# Mutating a minibinder against a sterol 24-C-methyltransferase

A tyrosine on a β-strand is the landmark of this site on sterol 24-C-methyltransferase from Dothideomycetes. Its backbone offers hydrogen bonds to a partner strand, while its ring offers a broad surface for side chains to lean on. The structures and outcomes below were all computed, with no affinity measurements behind them.

Target sequence: MQMYFPDNSFDAVYAIEATVHAPSLEGIYSEIFRVLKPGGVFGVYEWLMTDAYDNSNPHHREIRLGIEQGDGISNMEKIEVALAAMKTAGFQLELNEDLADRPDQYPWYWPLSGDLRYMQSVWDFPTLVRMTHLGRGLVHRFVGALEKVSLAPKGTQKTADSLALAADCLVAGGKEKLFTPMYLMVGRKPAA

Starting binder, 63 residues: MKPKKVKVIYIDGGSLLAFEVDDDDLDDDEFIENIIDNAEGFEFDEIDEELLRIVIKTLRKNQ

Modelled complex:
Amino acid sequence: MQMYFPDNSFDAVYAIEATVHAPSLEGIYSEIFRVLKPGGVFGVYEWLMTDAYDNSNPHHREIRLGIEQGDGISNMEKIEVALAAMKTAGFQLELNEDLADRPDQYPWYWPLSGDLRYMQSVWDFPTLVRMTHLGRGLVHRFVGALEKVSLAPKGTQKTADSLALAADCLVAGGKEKLFTPMYLMVGRKPAA
Amino acid sequence: MKPKKVKVIYIDGGSLLAFEVDDDDLDDDEFIENIIDNAEGFEFDEIDEELLRIVIKTLRKNQ
């Protein structure tokens, strides 16, 4: 990826999911480093796999695949790869923290889990019902019935099934702490 | 005395915004509000504001 800006021209860059637009973390981080002035700052939230992720575990690979397919992430990387990409680009890392794994927070995946313990008010209940396994199962069966009688377009149930699989993978991945949707990194381009 | 200019890039999914903001010795909250105003045409949410705040505080730490 190449940004059409001069070297050393910006004070700050901040980004959410920078990898969506680049084939590699090293590539996009190096380009951001190039356009930053000496002393400039880059901050980013990335979707990354944690140290708990084990590529030799087929269960972990199934969860990763479901998340990547459901969220449009082309290749999710481990935290250590992202940190190494920051260093390789030339950044001095000043902050790195998994913001989705803070103490005293609700689990970031709680709306998808159907876990009523995290309801803050009665107004959360309709959302939880729609996101439960039971609610998703009912949607699946209803959409399937409509397709059989030609009242819904072909593929509607397949799309709903894919979303349900992604939701299940997000909940399982979150509960097993295999990945984080919000890993903070803040790096500084060294002063000249 | 000219105000200091701060040039920023924001990258969000399929969009890139480059802009410039005057730093008139505003506190962090006022400066962040000016950045958001200059990013007119992009939607900001609490997550975007929190990241922006972290970046600005880091940028200003040694200035």

That tyrosine is the target's Tyr14. In the starting model, the binder's first strand paired with target residues Asp11 to Ile16, and its second strand lay against Met3, Phe5 and Phe10. The binder's second helix crossed the target's sheet, setting Leu51 among Tyr14, Gly43, Val44 and Tyr45. Each round was compared with the baseline, meaning the best design up to that point.

## Round 1: Lys61Arg

Lys61Arg left predicted binding about the same. Near the binder's C-terminus, lysine had formed a salt bridge with target Glu94 while sitting close to the like-charged Arg188. Arginine kept both the attraction and the possible repulsion, as suits a swap that preserves charge. The lysine stayed.

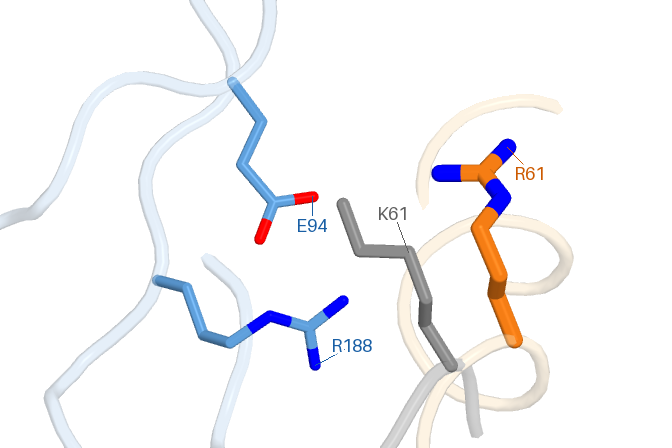
Lys61Arg beside target Glu94 and Arg188, with the old side chain in gray, the new one in orange and target residues in blue. Each close-up shows one of several predicted models, with close polar atoms joined by dashes; the text counts only contacts that most of the models share.

## Round 2: Asp12Asn

Asp12Asn had a neutral predicted effect. At the end of the binder's first strand, both aspartate and asparagine only grazed target Ile16, so the charge apparently had little to do in this pose. The baseline was unchanged.

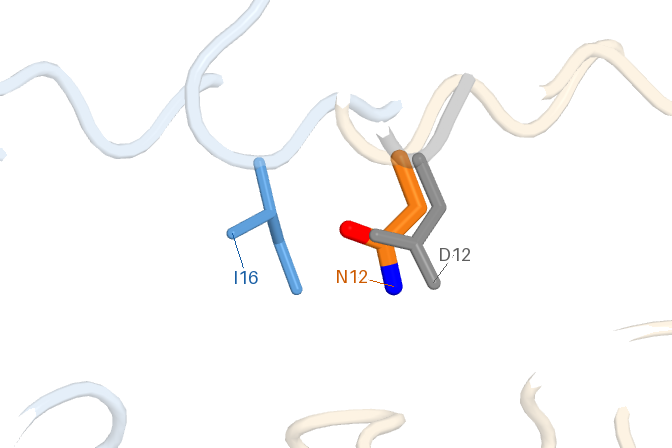
Asp12Asn near target Ile16.

## Round 3: Val6Arg, Lys7Glu, Tyr10His and Ile47Leu

With Val6Arg, Lys7Glu, Tyr10His and Ile47Leu, the binder was about as likely to bind as before, by the model. The pose shifted. In the first strand, position 6 left target Asp11 and position 10 left Tyr14. Glu7 rested against Phe5 and Phe10 but lacked the lysine's backbone hydrogen bonds to Asp11 and Ala12. In the helix, position 47 gave up target Tyr45.

New contacts, such as binder Ile9 with target Met3, may have offset those losses. The set was not kept.

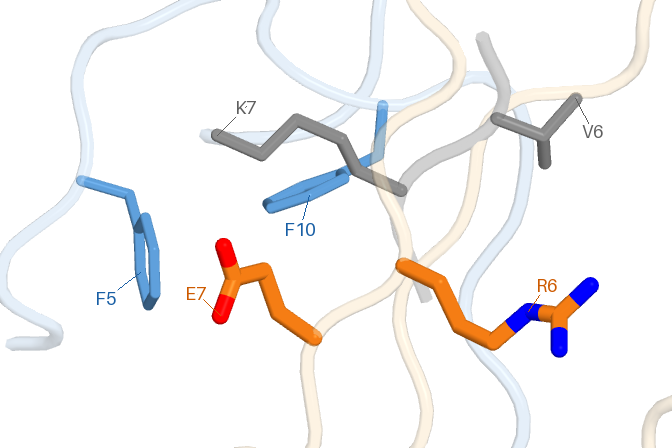
Lys7Glu and Val6Arg with target Phe5 and Phe10, the old binder laid onto the new pose.

## Round 4: Ile11Phe, Ala18Trp, Leu51Trp and Ile54Leu

Predicted binding was far weaker after Ile11Phe, Ala18Trp, Leu51Trp and Ile54Leu. The contacts alone explain this poorly. Phe11 kept its strand pairing and reached additional target residues, Trp18 stayed on Phe5 and Phe10, Trp51 spread to Ala15, Ile16 and Leu184, and Leu54 remained on Leu184.

However, position 51 lost its backbone hydrogen bond to target Tyr45, and binder Val55 and Thr58 came off target Val41. Adding three aromatic side chains may have crowded the interface. All four mutations were dropped.

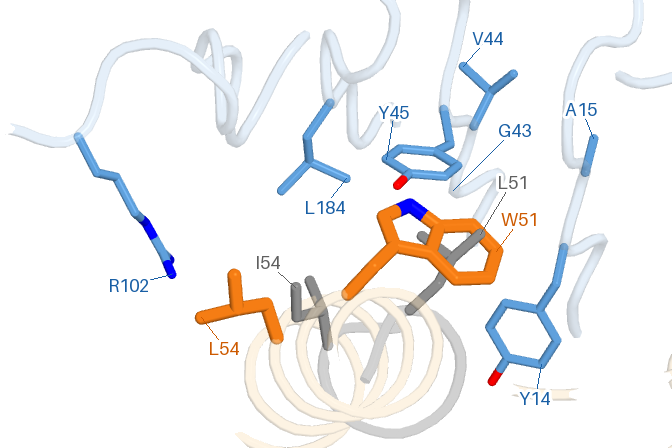
Leu51Trp and Ile54Leu among target Tyr14, Gly43, Val44, Tyr45 and Leu184.

## Round 5: Lys7Ala, Ile9Val, Ile47Leu and Leu51Met

The combination of Lys7Ala, Ile9Val, Ile47Leu and Leu51Met was expected to hurt. In a shifted pose, binder positions 7 and 9 lost their backbone hydrogen bonds to the target strand, and the shorter Val9 retained only Phe5 from its hydrophobic patch. In the helix, Leu47 reached target Leu99 and Met182, while Met51 added Leu184 but lost the hydrogen bond to Tyr45.

The loosened strand is a plausible cause, though no single mutation can be blamed. The baseline stood.

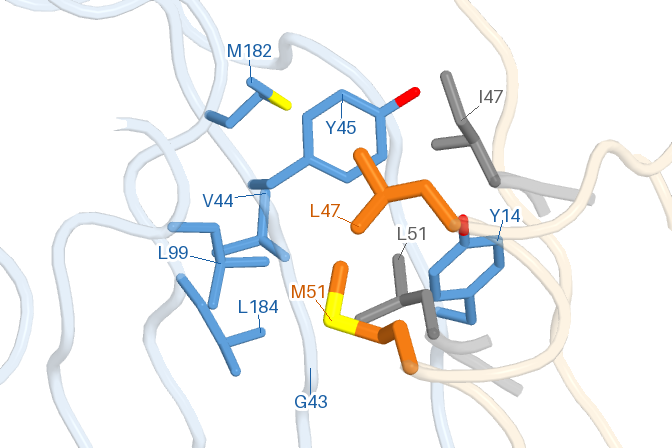
Leu51Met and Ile47Leu with target Tyr14, Tyr45, Leu99, Met182 and Leu184.

## Round 6: Leu16Val

Leu16Val made no real difference to predicted binding. On the binder's second strand, valine kept target Phe5 and traded Met3 for Met1. One nonpolar contact seems to have stood in for another, and leucine was retained.

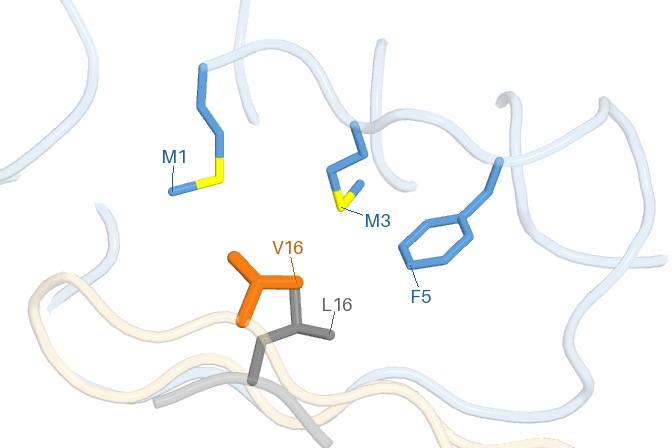
Leu16Val beside target Met1, Met3 and Phe5.

## Round 7: Ser15Glu

Ser15Glu was expected neither to help nor to hurt. This second-strand position had no consistent target contact with either side chain, so the new negative charge had no evident partner. It was not adopted.

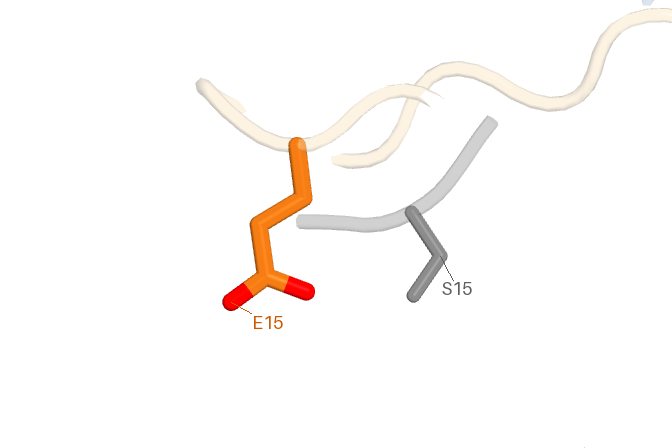
Ser15Glu, with no target residue close enough to draw.

## Round 8: Gly13Thr, Leu51Tyr, Thr58Asp and Leu59Glu

Gly13Thr, Leu51Tyr, Thr58Asp and Leu59Glu together had a strongly negative predicted effect. The binder's loop position 13 lost its backbone hydrogen bond to target His21, and Tyr51 kept only Tyr45 of the leucine's neighbors. Further along the helix, Asp58 left target Val41 and Val186. Glu59 also left Val41, gaining a salt bridge to Arg188 but sitting near the like-charged Asp11.

Carboxylates are poor partners for a valine surface, which may account for part of the loss. The set was discarded.

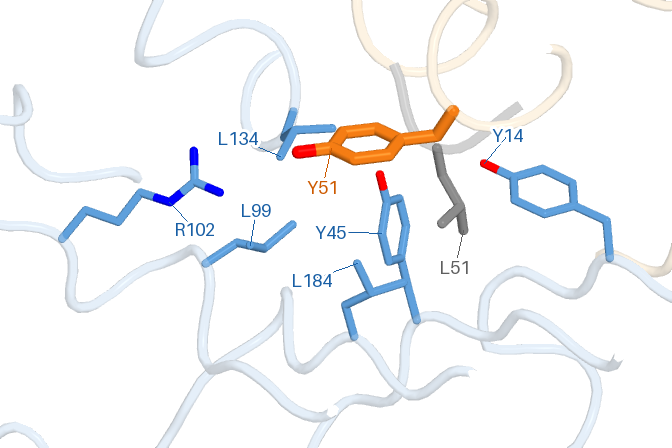
Leu51Tyr with target Tyr14, Tyr45, Leu99 and Leu184, the old binder laid onto the new pose.

## Round 9: Tyr10His

Tyr10His on its own made predicted binding stronger. The first-strand tyrosine had leaned on target Tyr14, whereas histidine held no lasting target contact. The pose shifted: binder Lys7 lost its backbone bonds to target Asp11, while binder Ile9 gained Met3 and Leu16 gained Val13. In this arrangement, the second strand paired with target Asp11 and Ala12 through Phe19.

Any benefit was presumably indirect, perhaps from a smaller ring letting the strands settle differently. The same mutation had brought no net gain alongside the others in round 3. His10 entered the baseline.

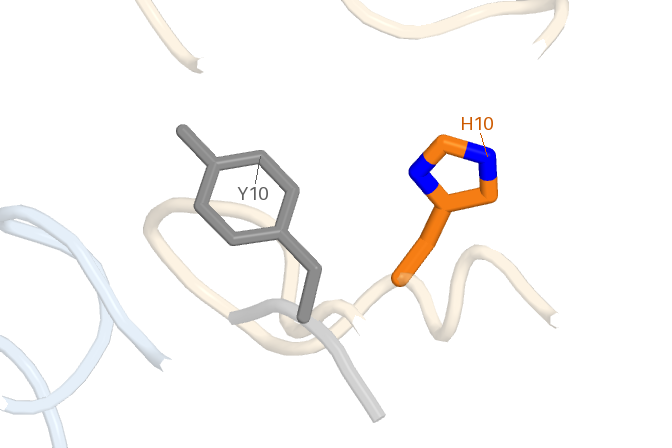
Tyr10His, with the old binder laid onto the new pose and no target residue close enough to draw.

## Round 10: Ala18Leu, Glu46Trp, Ile47Val and Val55Leu

Predicted binding held level with Ala18Leu, Glu46Trp, Ile47Val and Val55Leu. On the second strand, Leu18 extended from target Phe10 to Phe5 and Val13. In the helix, Val47 engaged Tyr45 and Met182, and Leu55 settled against Tyr14 and Val41. Trp46, though, lost the glutamate's backbone hydrogen bond to Tyr14 and found no replacement. The added hydrophobic contact brought no net benefit, and nothing was carried forward.

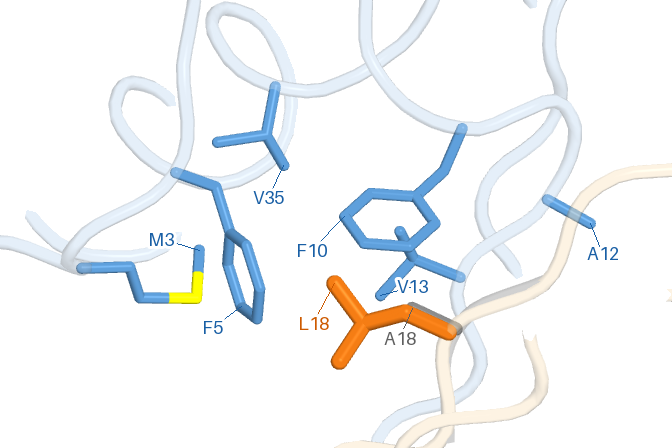
Ala18Leu among target Phe5, Phe10 and Val13.

## Round 11: Leu16Ile, Phe19Pro, Leu51Ala and Leu59Met

Leu16Ile, Phe19Pro, Leu51Ala and Leu59Met made the binder much less likely to bind, by the model. The pose moved, although Ile16 kept the leucine's contacts. Pro19 lost the pairing with target Asp11 and Ala12, consistent with proline having no backbone NH to donate. Ala51 no longer reached Ile16, Gly43 or Val44, and Met59 kept Val41 but exchanged Asp11 for a backbone bond to Arg188.

Both the broken pairing and the underfilled space at 51 could have contributed. The baseline remained the Tyr10His design.

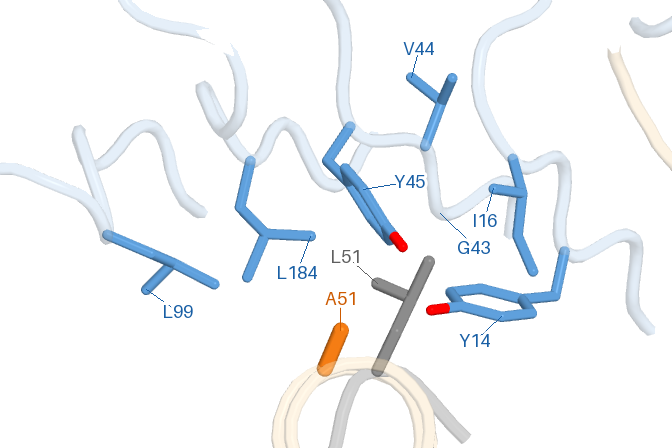
Leu51Ala facing target Tyr14, Ile16, Gly43, Val44 and Tyr45.

## Round 12: Leu51Tyr

Tested alone, Leu51Tyr had essentially no predicted effect. The helix residue kept target Tyr14 and Tyr45 and gained Leu99, while losing Ile16, Gly43, Val44 and its backbone hydrogen bond. An aromatic ring was therefore tolerated on this baseline, which cautions against blaming it alone for round 8. Leucine stayed.

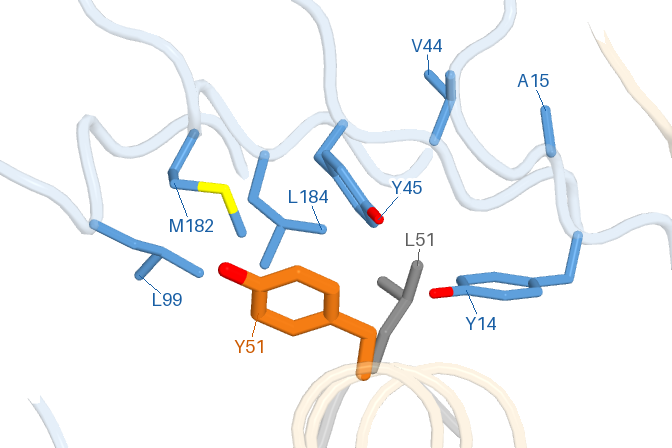
Leu51Tyr near target Tyr14, Tyr45 and Leu99.

## Round 13: Phe44Gln

By the model, Phe44Gln left the chance of binding about where it was. Neither side chain at this binder loop position held on to the target, so replacing the ring with a polar amide removed no steady contact. The mutation was not kept.

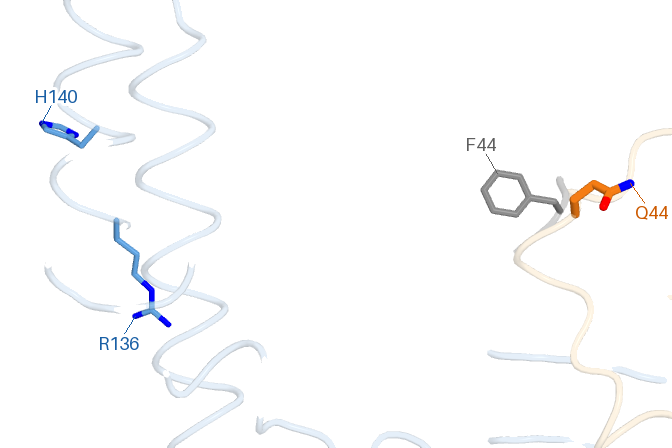
Phe44Gln with target Arg136 and His140.

## Round 14: Ala18Val, Glu20Asp, Gly41Asp and Glu50Tyr

The predicted effect of Ala18Val, Glu20Asp, Gly41Asp and Glu50Tyr was negative. On the second strand, Val18 added target Val13. Asp20 kept the salt bridge to Lys37 and hydrogen-bonded to the Asp11 backbone, but lost Phe10 and remained near Asp11's negative charge. Binder loop position 41 made no steady contact either way. In the helix, Tyr50 replaced a salt bridge to target Arg102 with a hydrogen bond and touched Leu99.

The lost charge pair or the loss of a flexible glycine might have been responsible. The set was rejected.

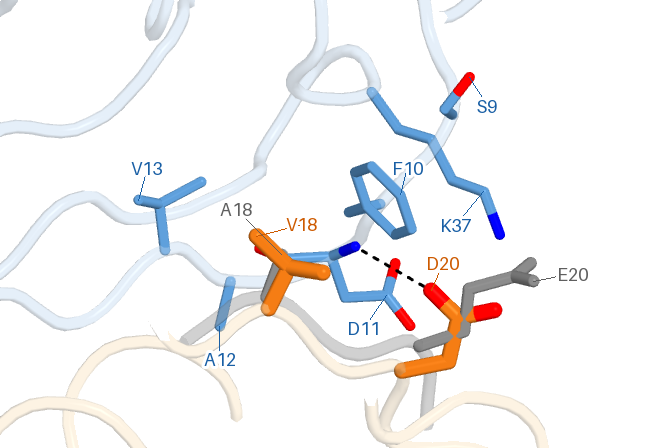
Glu20Asp and Ala18Val with target Phe10, Asp11, Val13 and Lys37.

## Round 15: Ala18Val

Ala18Val by itself left predicted binding roughly unchanged. Valine again added target Val13 to the alanine's contact with Phe10, while binder Leu51 lost target Ile16. This suggests that the decline in round 14 involved the other mutations. Alanine remained in the baseline.

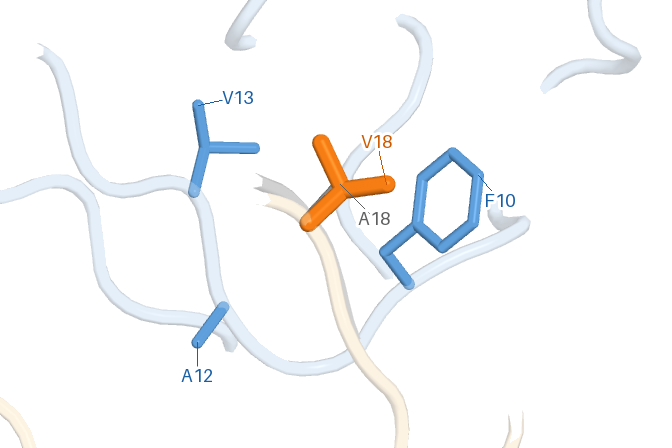
Ala18Val beside target Phe10, Ala12 and Val13.

## Round 16: Leu59Ala

Predicted binding was weaker with Leu59Ala. At the end of the binder's second helix, leucine had spanned target Asp11 and Val41, but alanine reached only Val41. Binder Leu51 also lost its backbone bond to target Tyr45. The longer nonpolar side chain probably helped seat the helix, and it was retained.

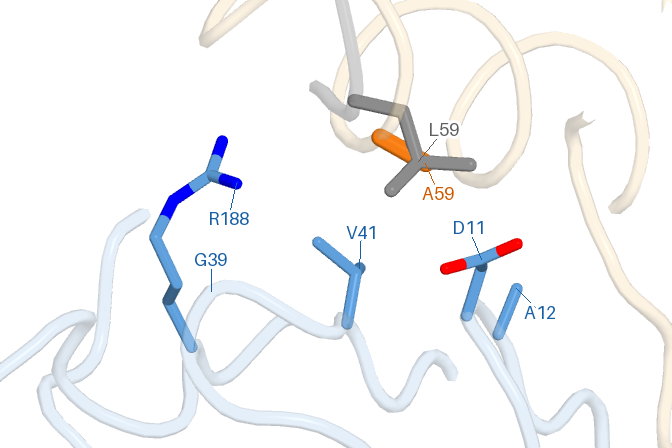
Leu59Ala near target Asp11, Val41 and Arg188.

## Round 17: Lys7Arg, Ala18Pro, Phe19Gln and Phe31Leu

Lys7Arg, Ala18Pro, Phe19Gln and Phe31Leu were together expected to help. As the pose shifted, Arg7 restored the first strand's backbone pairing with target Asp11 and Ala12 and added a hydrogen bond to the Ser9 backbone. Gln19 gave up the second strand's pairing with Asp11 and Ala12, and Pro18 lay against Phe5 and Phe10. Position 31, in the binder's first helix, stayed clear of the target.

Proline and glutamine may have discouraged second-strand pairing while arginine favored the first strand, but none was tested alone. All four were carried forward.

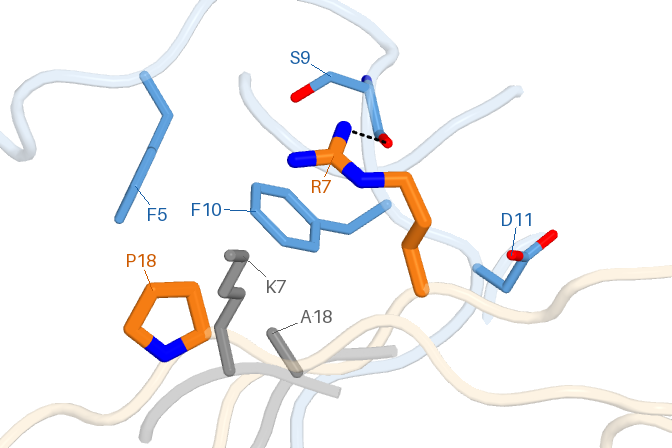
Lys7Arg and Ala18Pro with target Phe5, Ser9, Phe10 and Asp11, the old binder laid onto the new pose.

## What this target wants from a binder

The best design came from round 17 and carried Lys7Arg, Tyr10His, Ala18Pro, Phe19Gln and Phe31Leu. Its predicted binding was far stronger than that of the start, and its modelled interface was confident.

Final sequence: MKPKKVRVIHIDGGSLLPQEVDDDDLDDDELIENIIDNAEGFEFDEIDEELLRIVIKTLRKNQ

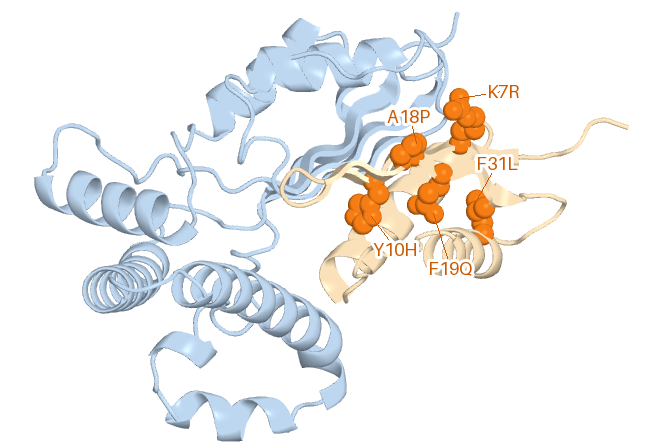
The final complex, with the target in pale blue, the binder in pale orange and side chains that differ from the start as orange spheres.

The predictions favor a binder strand that pairs with target Asp11 to Ile16, finally through the backbones of Arg7, Ile9 and Ile11. Nonpolar side chains at binder positions 9, 11, 16 and 18 covered the patch around target Met3, Phe5, Phe10, Val13 and Ile32. Histidine was preferred to tyrosine at position 10, and in the final pose it touched target Tyr14.

The favored helix presented a largely hydrophobic face, with Ile47 and Leu51 around target Tyr14 and Tyr45, Ile54 on Leu184, and Thr58 and Leu59 on Val41. Leucine outperformed alanine at 59, while 51 also tolerated tyrosine. Around this face, binder Asp12, Asp45 and Asp48 paired with target Arg141, Glu46 with Arg136, Glu50 with Arg130, and Lys61 with Glu94, although the value of those salt bridges was not isolated.

The predictions argue against trimming Leu59 to alanine. More tentatively, since these mutations came in groups, they disfavor acids at 58 and 59, alanine at 51, several large aromatics added at once, and losing strand pairing with nothing to replace it.